The target was a bacterial muconolactone isomerase domain-containing protein: MILLGISKYPMQSAKEVAKRVMEIPRLPDNIKGKGNYAYTTKEGSVGLVIYEFDSSKADEAIEQINGAYWRFYDVPGLSYELIHCSKARDAAKRFLELS

The starting binder was an antibody Fv: VH: QVQLVQSGAEVKKPGSSVKVSCKASGGTSYPYALSWVRQAPGQGLEWMGWIITISGKPNYAQKFQGRVIITADESSNTAYMELNSLKSEDTAVYYCAKLVPVGDDDSFFHRTYALGIWGQGTMVTVSS VL: DIVLTQTPLSLPVSLGDQASISCRSSQSLSDSNGNAVFHWYLQKPGQSPKLLIYKTSNRASGVPDRFSGSGSGTDFTLKISRVEAEDLGVYFCSQETRTRQETFGAGTKLELK

The target site comprised a helix running through Lys15 to Glu23, a loop from Ile24 to Ile31, neighbouring strands, and a helical patch formed by Ala68, Tyr69 and Phe72. The antibody's CDR-H1 and CDR-H2 lay against the first helix, CDR-H3 reached between the loop and the patch, and CDR-L3 ran alongside Arg26. Antibody residues are marked HC (heavy chain) or LC (light chain) and numbered sequentially along each chain; unmarked residues are the target's. All structures and binding effects were computed, not measured, and may be mistaken.

The first mutant, LC p.Ser32Ala, left predicted binding essentially unchanged. The serine in CDR-L1 had only grazed Asp29 and Lys32. Alanine rested against both, and HC Asp106 gained a backbone hydrogen bond with Gly35, but these additions brought no clear benefit. The starting sequence remained the working design.

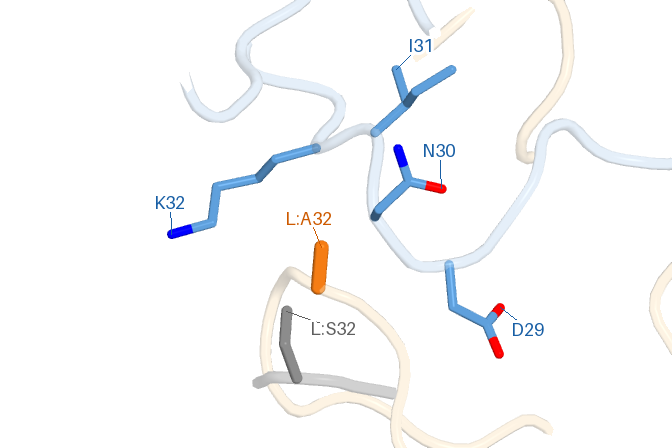
LC p.Ser32Ala near Asp29 and Lys32, with the old side chain gray, the new one orange and target residues blue. These views use one predicted model apiece and draw its polar contacts as dashes; the discussion ignores those that don't recur across predictions.

LC p.Glu96Arg was predicted to weaken binding greatly. The CDR-L3 glutamate had formed a salt bridge and a backbone hydrogen bond with Arg26. The mutant could not be placed reliably on the target, plausibly because charge reversal turned attraction into repulsion.

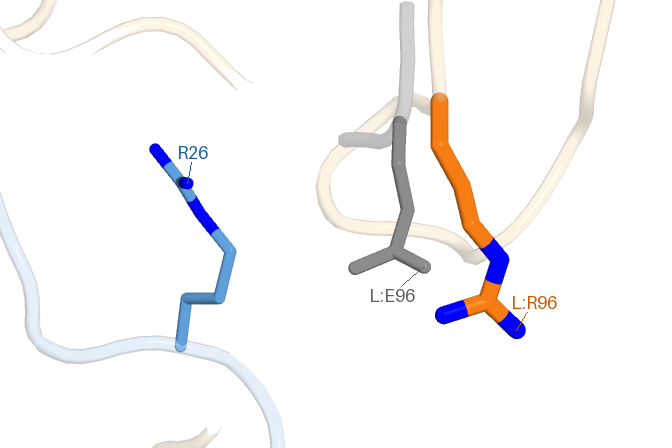
LC p.Glu96Arg beside Arg26.

HC p.His110Glu combined with LC p.Asp31Glu/p.Ser32Phe/p.Glu96Tyr was strongly disfavored by the calculation, and its position on the target was uncertain. The mutations removed the acidic partner of Arg26, introduced a charge where histidine had met Leu27 and Ile31, and enlarged CDR-L1 residues near Asp29. Their effects could not be separated.

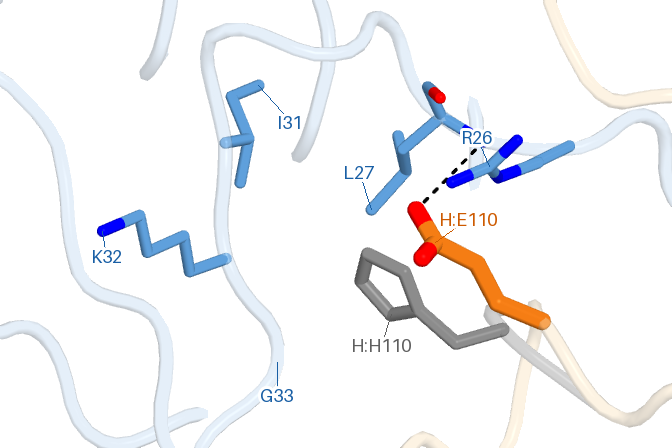
HC p.His110Glu with Arg26, Leu27, Ile31, Lys32 and Gly33.

With HC p.Ser55Leu, predicted binding was sharply reduced. The small CDR-H2 serine had sat at the edge of Lys19 and Glu23. A bulky nonpolar group may have suited these charged neighbours poorly, although no dependable complex emerged to show it.

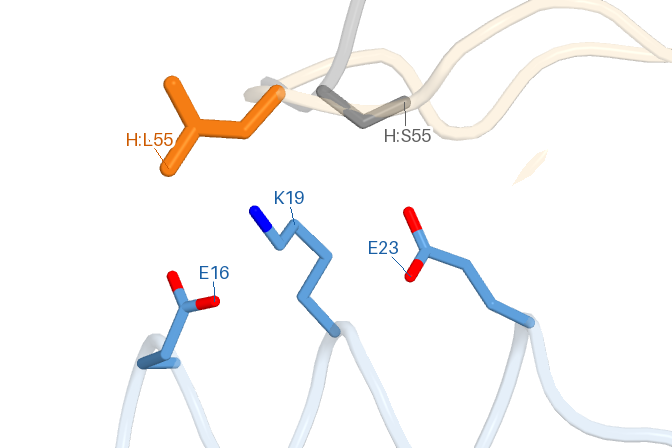
HC p.Ser55Leu laid onto the earlier pose, near Glu16, Lys19 and Glu23.

HC p.His110Leu was predicted to strengthen binding and became the working design. In CDR-H3, histidine had contacted Leu27 and Ile31 and hydrogen-bonded to the Ile31 backbone. Leucine gave up that bond and settled against Leu27 and Tyr51, while HC Phe109 lost its own contact with Tyr51. This largely hydrophobic surface apparently suited a nonpolar side chain better than a polar ring.

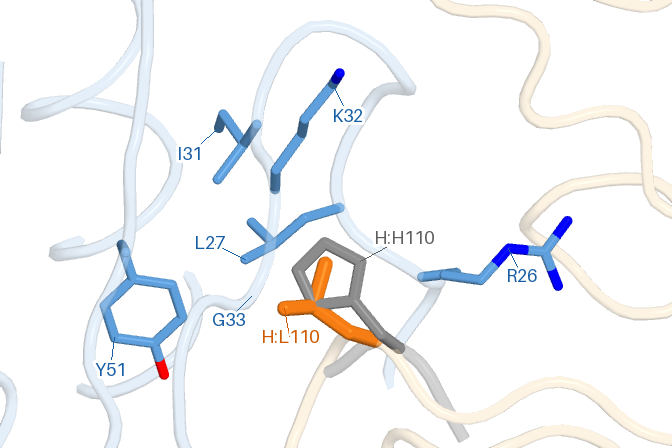
HC p.His110Leu among Leu27, Ile31 and Tyr51.

LC p.Arg98Trp was expected to be a weaker binder. The CDR-L3 arginine had lain along Arg26, Leu27 and Pro28, making hydrogen bonds to the Arg26 backbone. Tryptophan touched only Pro25, and HC Thr112 lost contact with Arg26 as well. The rigid ring seemed unable to reproduce arginine's long reach and hydrogen bonding.

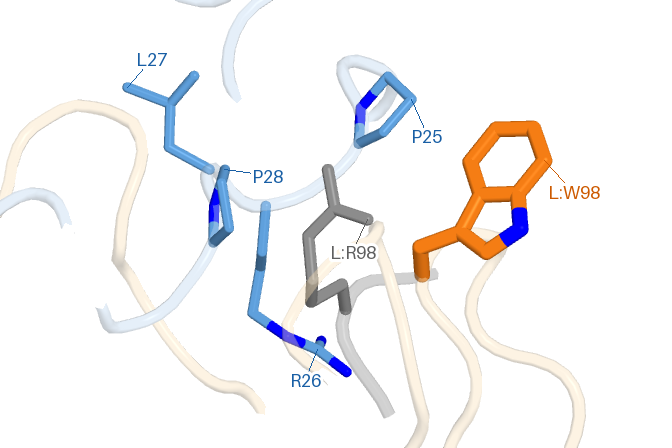
LC p.Arg98Trp beside the loop from Pro25 to Pro28.

HC p.Tyr30Phe proved far inferior by the score and yielded no trustworthy binding pose. It removed only a hydroxyl group from a CDR-H1 residue with no steady target contact, so the contacts did not explain the result.

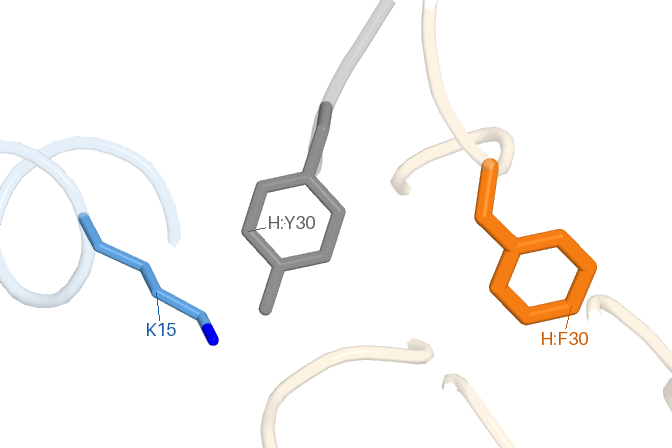
HC p.Tyr30Phe laid onto the earlier pose, with Lys15.

After HC p.Leu110Phe, predicted binding was about the same. Phenylalanine kept Leu27 and Tyr51 and extended to Ile31, Lys32 and Gly33. HC Phe109 also regained Tyr51, and HC Arg111 met Val21. The site evidently had room for either hydrophobic residue, but broader contact brought no advantage, and leucine was retained.

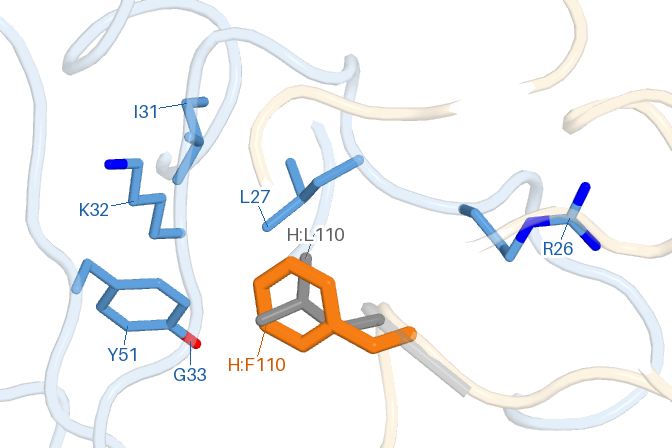
HC p.Leu110Phe with Leu27, Ile31, Lys32, Gly33 and Tyr51.

HC p.Phe109Leu was favored by the calculation and was carried forward. Leucine relinquished the contact with Ile24 but preserved those with Leu27, Ala68, Tyr69 and Phe72, together with the main-chain hydrogen bond to Leu27. Its neighbour HC Phe108 now reached Tyr69. The smaller side chain may have fitted this hydrophobic pocket more comfortably and left room for the adjacent ring.

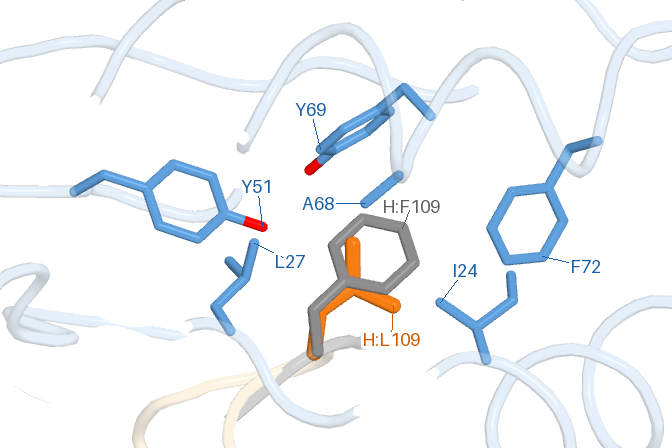
HC p.Phe109Leu among Ile24, Leu27, Ala68, Tyr69 and Phe72.

HC p.Pro31Ser was predicted to weaken binding. The CDR-H1 proline had rested on Ala18, Lys19 and Met22, whereas serine merely brushed them. A new contact between HC Ile52 and Lys19 did not compensate. Proline probably supplied both a nonpolar surface and a restraint on the loop's shape.

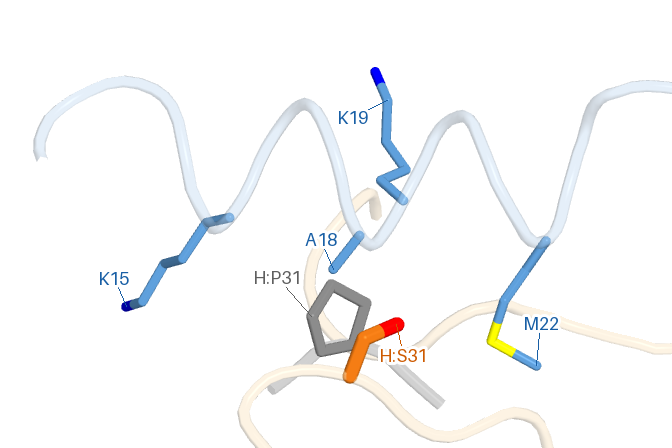
HC p.Pro31Ser facing Lys15, Ala18, Lys19 and Met22.

The mutant bearing HC p.Asp106Arg/p.Ser107Ala and LC p.Val37Ser/p.Arg98Leu was expected to be a much weaker binder, and its placement was unresolved. HC Asp106, HC Ser107 and LC Val37 had made only marginal contacts. Losing the side-chain hydrogen bond from LC Arg98 to the Arg26 backbone was a plausible cause, consistent with the tryptophan mutant but not isolated here.

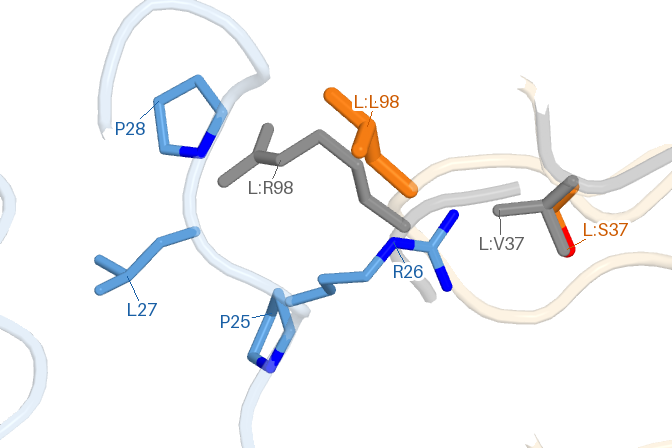
LC p.Val37Ser/p.Arg98Leu laid onto the earlier pose, beside Pro25, Arg26, Leu27 and Pro28.

For HC p.Phe108Val with LC p.Ser30Arg/p.Thr97Phe/p.Arg100Asp, predicted binding was greatly reduced, with no well-defined complex. HC Phe108 had covered Val21, Val49, Tyr69 and Phe72, and LC Arg100 had hydrogen-bonded to the backbone of Met22 and Ile24, which an aspartate side chain could not do in the same way. The other mutations added bulk near Asp29 and Arg26. Any of these could have contributed.

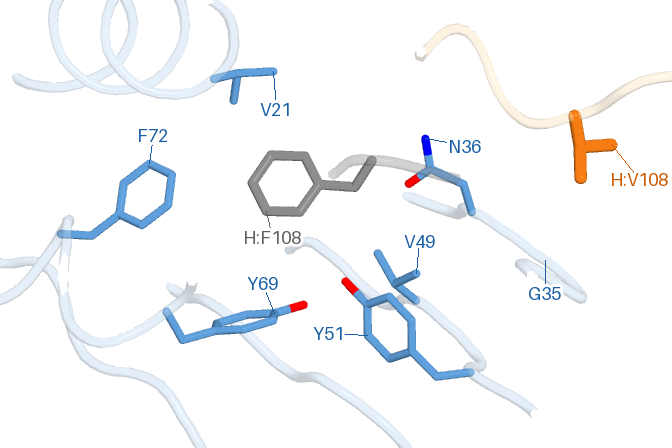
HC p.Phe108Val laid onto the earlier pose, with Val21, Val49, Tyr69 and Phe72.

HC p.Leu109Ile was heavily disfavored by the calculation. Isoleucine touched Leu27 and Tyr51 but lost Ala68, Tyr69, Phe72 and the main-chain bond to Leu27; elsewhere, LC Val37 gained contact with Arg26. Since leucine and isoleucine are isomers, shape was the likely cause: branching next to the backbone may have kept the side chain out of the pocket.

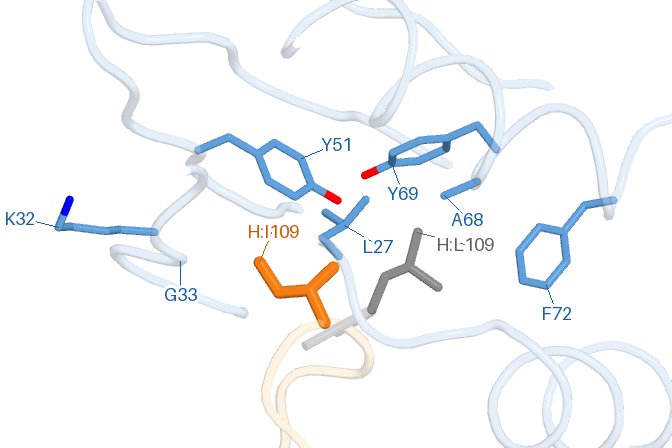
HC p.Leu109Ile with Leu27, Tyr51, Ala68, Tyr69 and Phe72.

HC p.Ser29Ile/p.Ile52Val together with LC p.Ser30Gly/p.Thr99Val was markedly inferior by the score. The mutated positions behaved much as before: HC Val52 still met Met22 and Glu23, LC Val99 still met Pro25, and the others touched little or nothing. However, HC Pro31 lost Ala18 and HC Leu109 lost Phe72, while HC Tyr32 gained Met22. This suggested a shift in fit that could not be traced to one mutation.

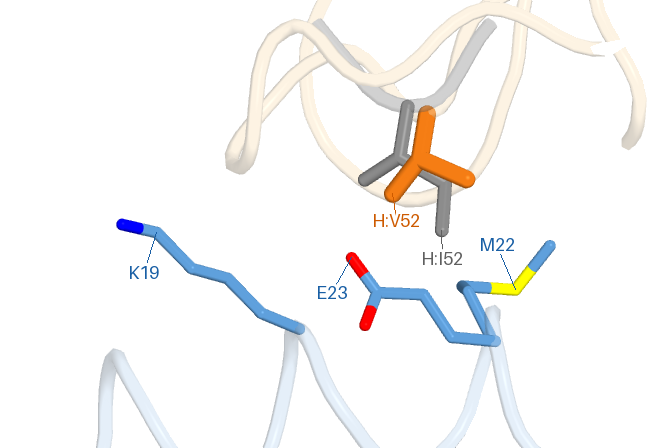
HC p.Ile52Val against Lys19, Met22 and Glu23.

Combining HC p.Ile52Leu/p.Leu109His/p.Leu110Ile with LC p.Arg98Ser was predicted to weaken binding severely, and left the pose in doubt. It put a polar ring at the pocket position, altered the branching of residues facing Met22 and Leu27, and removed the long arginine beside Arg26. The share of each was unknown.

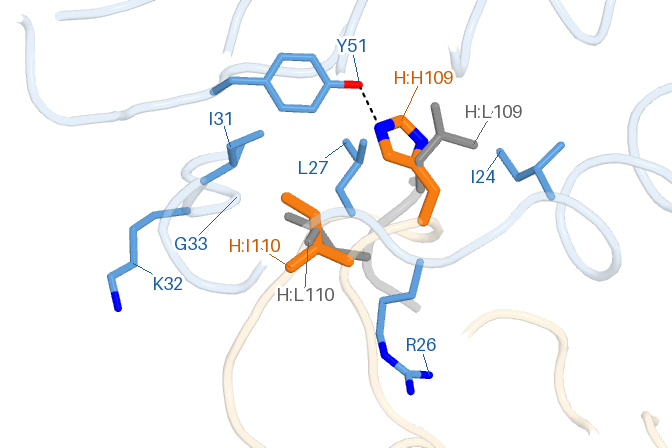
HC p.Leu109His/p.Leu110Ile near Ile24, Leu27, Ile31 and Tyr51.

LC p.Arg100Met reduced predicted binding. Methionine lay against Met22 but could not replace arginine's hydrogen bonds to the backbone of Met22 and Ile24. HC Ser55 also lost Lys19 and LC Arg98 lost Leu27, although HC Ile52 gained Lys19. Carbonyl groups exposed at the end of a helix welcome a positively charged donor, which probably explained the preference for arginine.

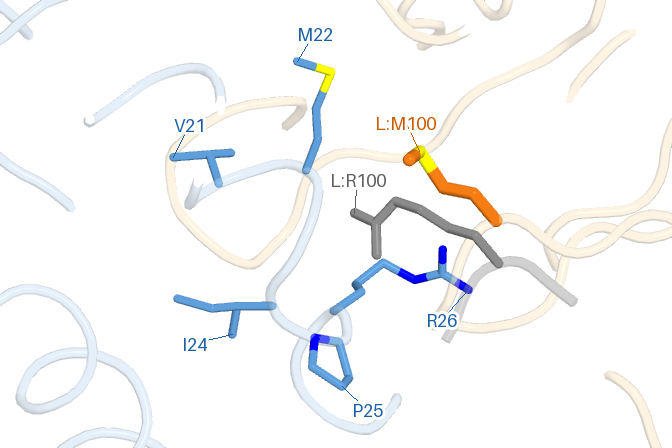
LC p.Arg100Met beside Met22, Ile24 and Arg26.

HC p.Leu109Met was expected to be a far weaker binder. Methionine retained the main-chain bond and the contacts with Leu27, Ala68 and Tyr69, exchanging Phe72 for Ile24. Its flexible, unbranched chain may have filled the pocket less snugly, but so modest a change in contacts did not fully account for the size of the effect.

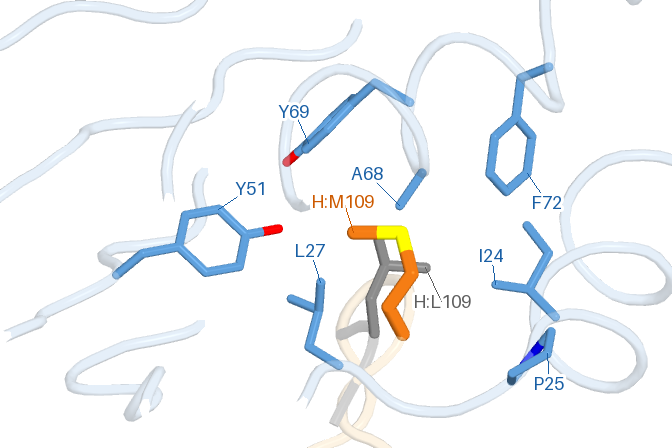
HC p.Leu109Met among Ile24, Leu27, Ala68, Tyr69 and Phe72.

With HC p.Tyr30Glu/p.Phe108Pro/p.Thr112Val and LC p.Asn35Gly, predicted binding was improved, and this mutant became the working design. LC Gly35 made a backbone hydrogen bond to Arg26, where asparagine had had no steady contact. HC Val112 kept the contact with Arg26, and HC Glu30 stayed clear of the target. HC Pro108 retained only Val21, giving up Val49, Tyr69 and Phe72. Elsewhere, HC Leu110 gained Ile31 and LC Arg98 lost Leu27. Proline might have stiffened CDR-H3, and glycine might have let CDR-L1 approach the target, but no single mutation could be credited.

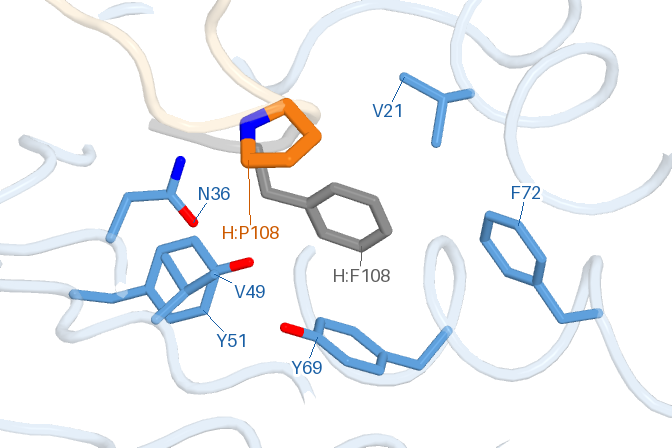
HC p.Phe108Pro with Val21, Val49, Tyr69 and Phe72.

This mutant, carrying HC p.Tyr30Glu/p.Phe108Pro/p.Phe109Leu/p.His110Leu/p.Thr112Val and LC p.Asn35Gly, was the best design overall. It was far superior to the start by the score, and its interface was predicted with confidence. Its sequence was: VH: QVQLVQSGAEVKKPGSSVKVSCKASGGTSEPYALSWVRQAPGQGLEWMGWIITISGKPNYAQKFQGRVIITADESSNTAYMELNSLKSEDTAVYYCAKLVPVGDDDSPLLRVYALGIWGQGTMVTVSS VL: DIVLTQTPLSLPVSLGDQASISCRSSQSLSDSNGGAVFHWYLQKPGQSPKLLIYKTSNRASGVPDRFSGSGSGTDFTLKISRVEAEDLGVYFCSQETRTRQETFGAGTKLELK

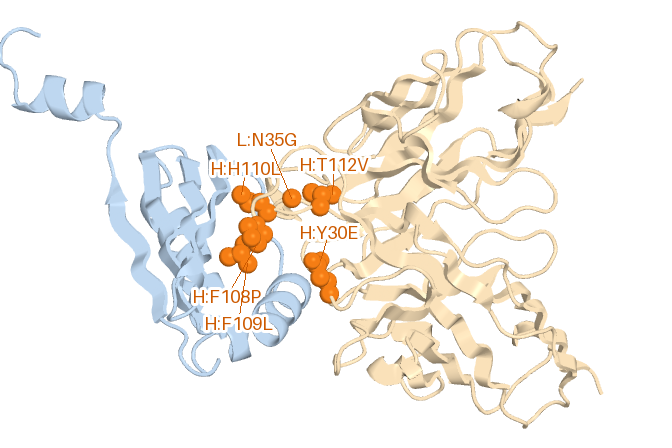
The final complex, with the target pale blue, the binder pale orange and side chains that differ from the start as orange spheres.

Taken together, the predictions favored a hydrophobic CDR-H3 tip supported by polar contacts from the light chain. HC position 109, facing Leu27, Tyr69 and Phe72, did best with leucine: phenylalanine was less suitable, and isoleucine and methionine much less so. HC position 110 accepted leucine or phenylalanine against Leu27 and Tyr51. Around the target loop, the calculation favored acidic LC Glu96 opposite Arg26, with LC Arg98 and LC Arg100 donating hydrogen bonds to the target backbone. On the first helix it preferred proline to serine at HC position 31, while HC Ile52, HC Ile54 and the salt bridge from HC Glu74 to Lys15 persisted in the best design.

The predictions argued against a positive charge at LC position 96, hydrophobic replacements for the CDR-L3 arginines, leucine at HC position 55 and phenylalanine at HC position 30. Extra contacts alone did not improve predicted binding; side-chain shape and well-matched polar partners appeared to matter more.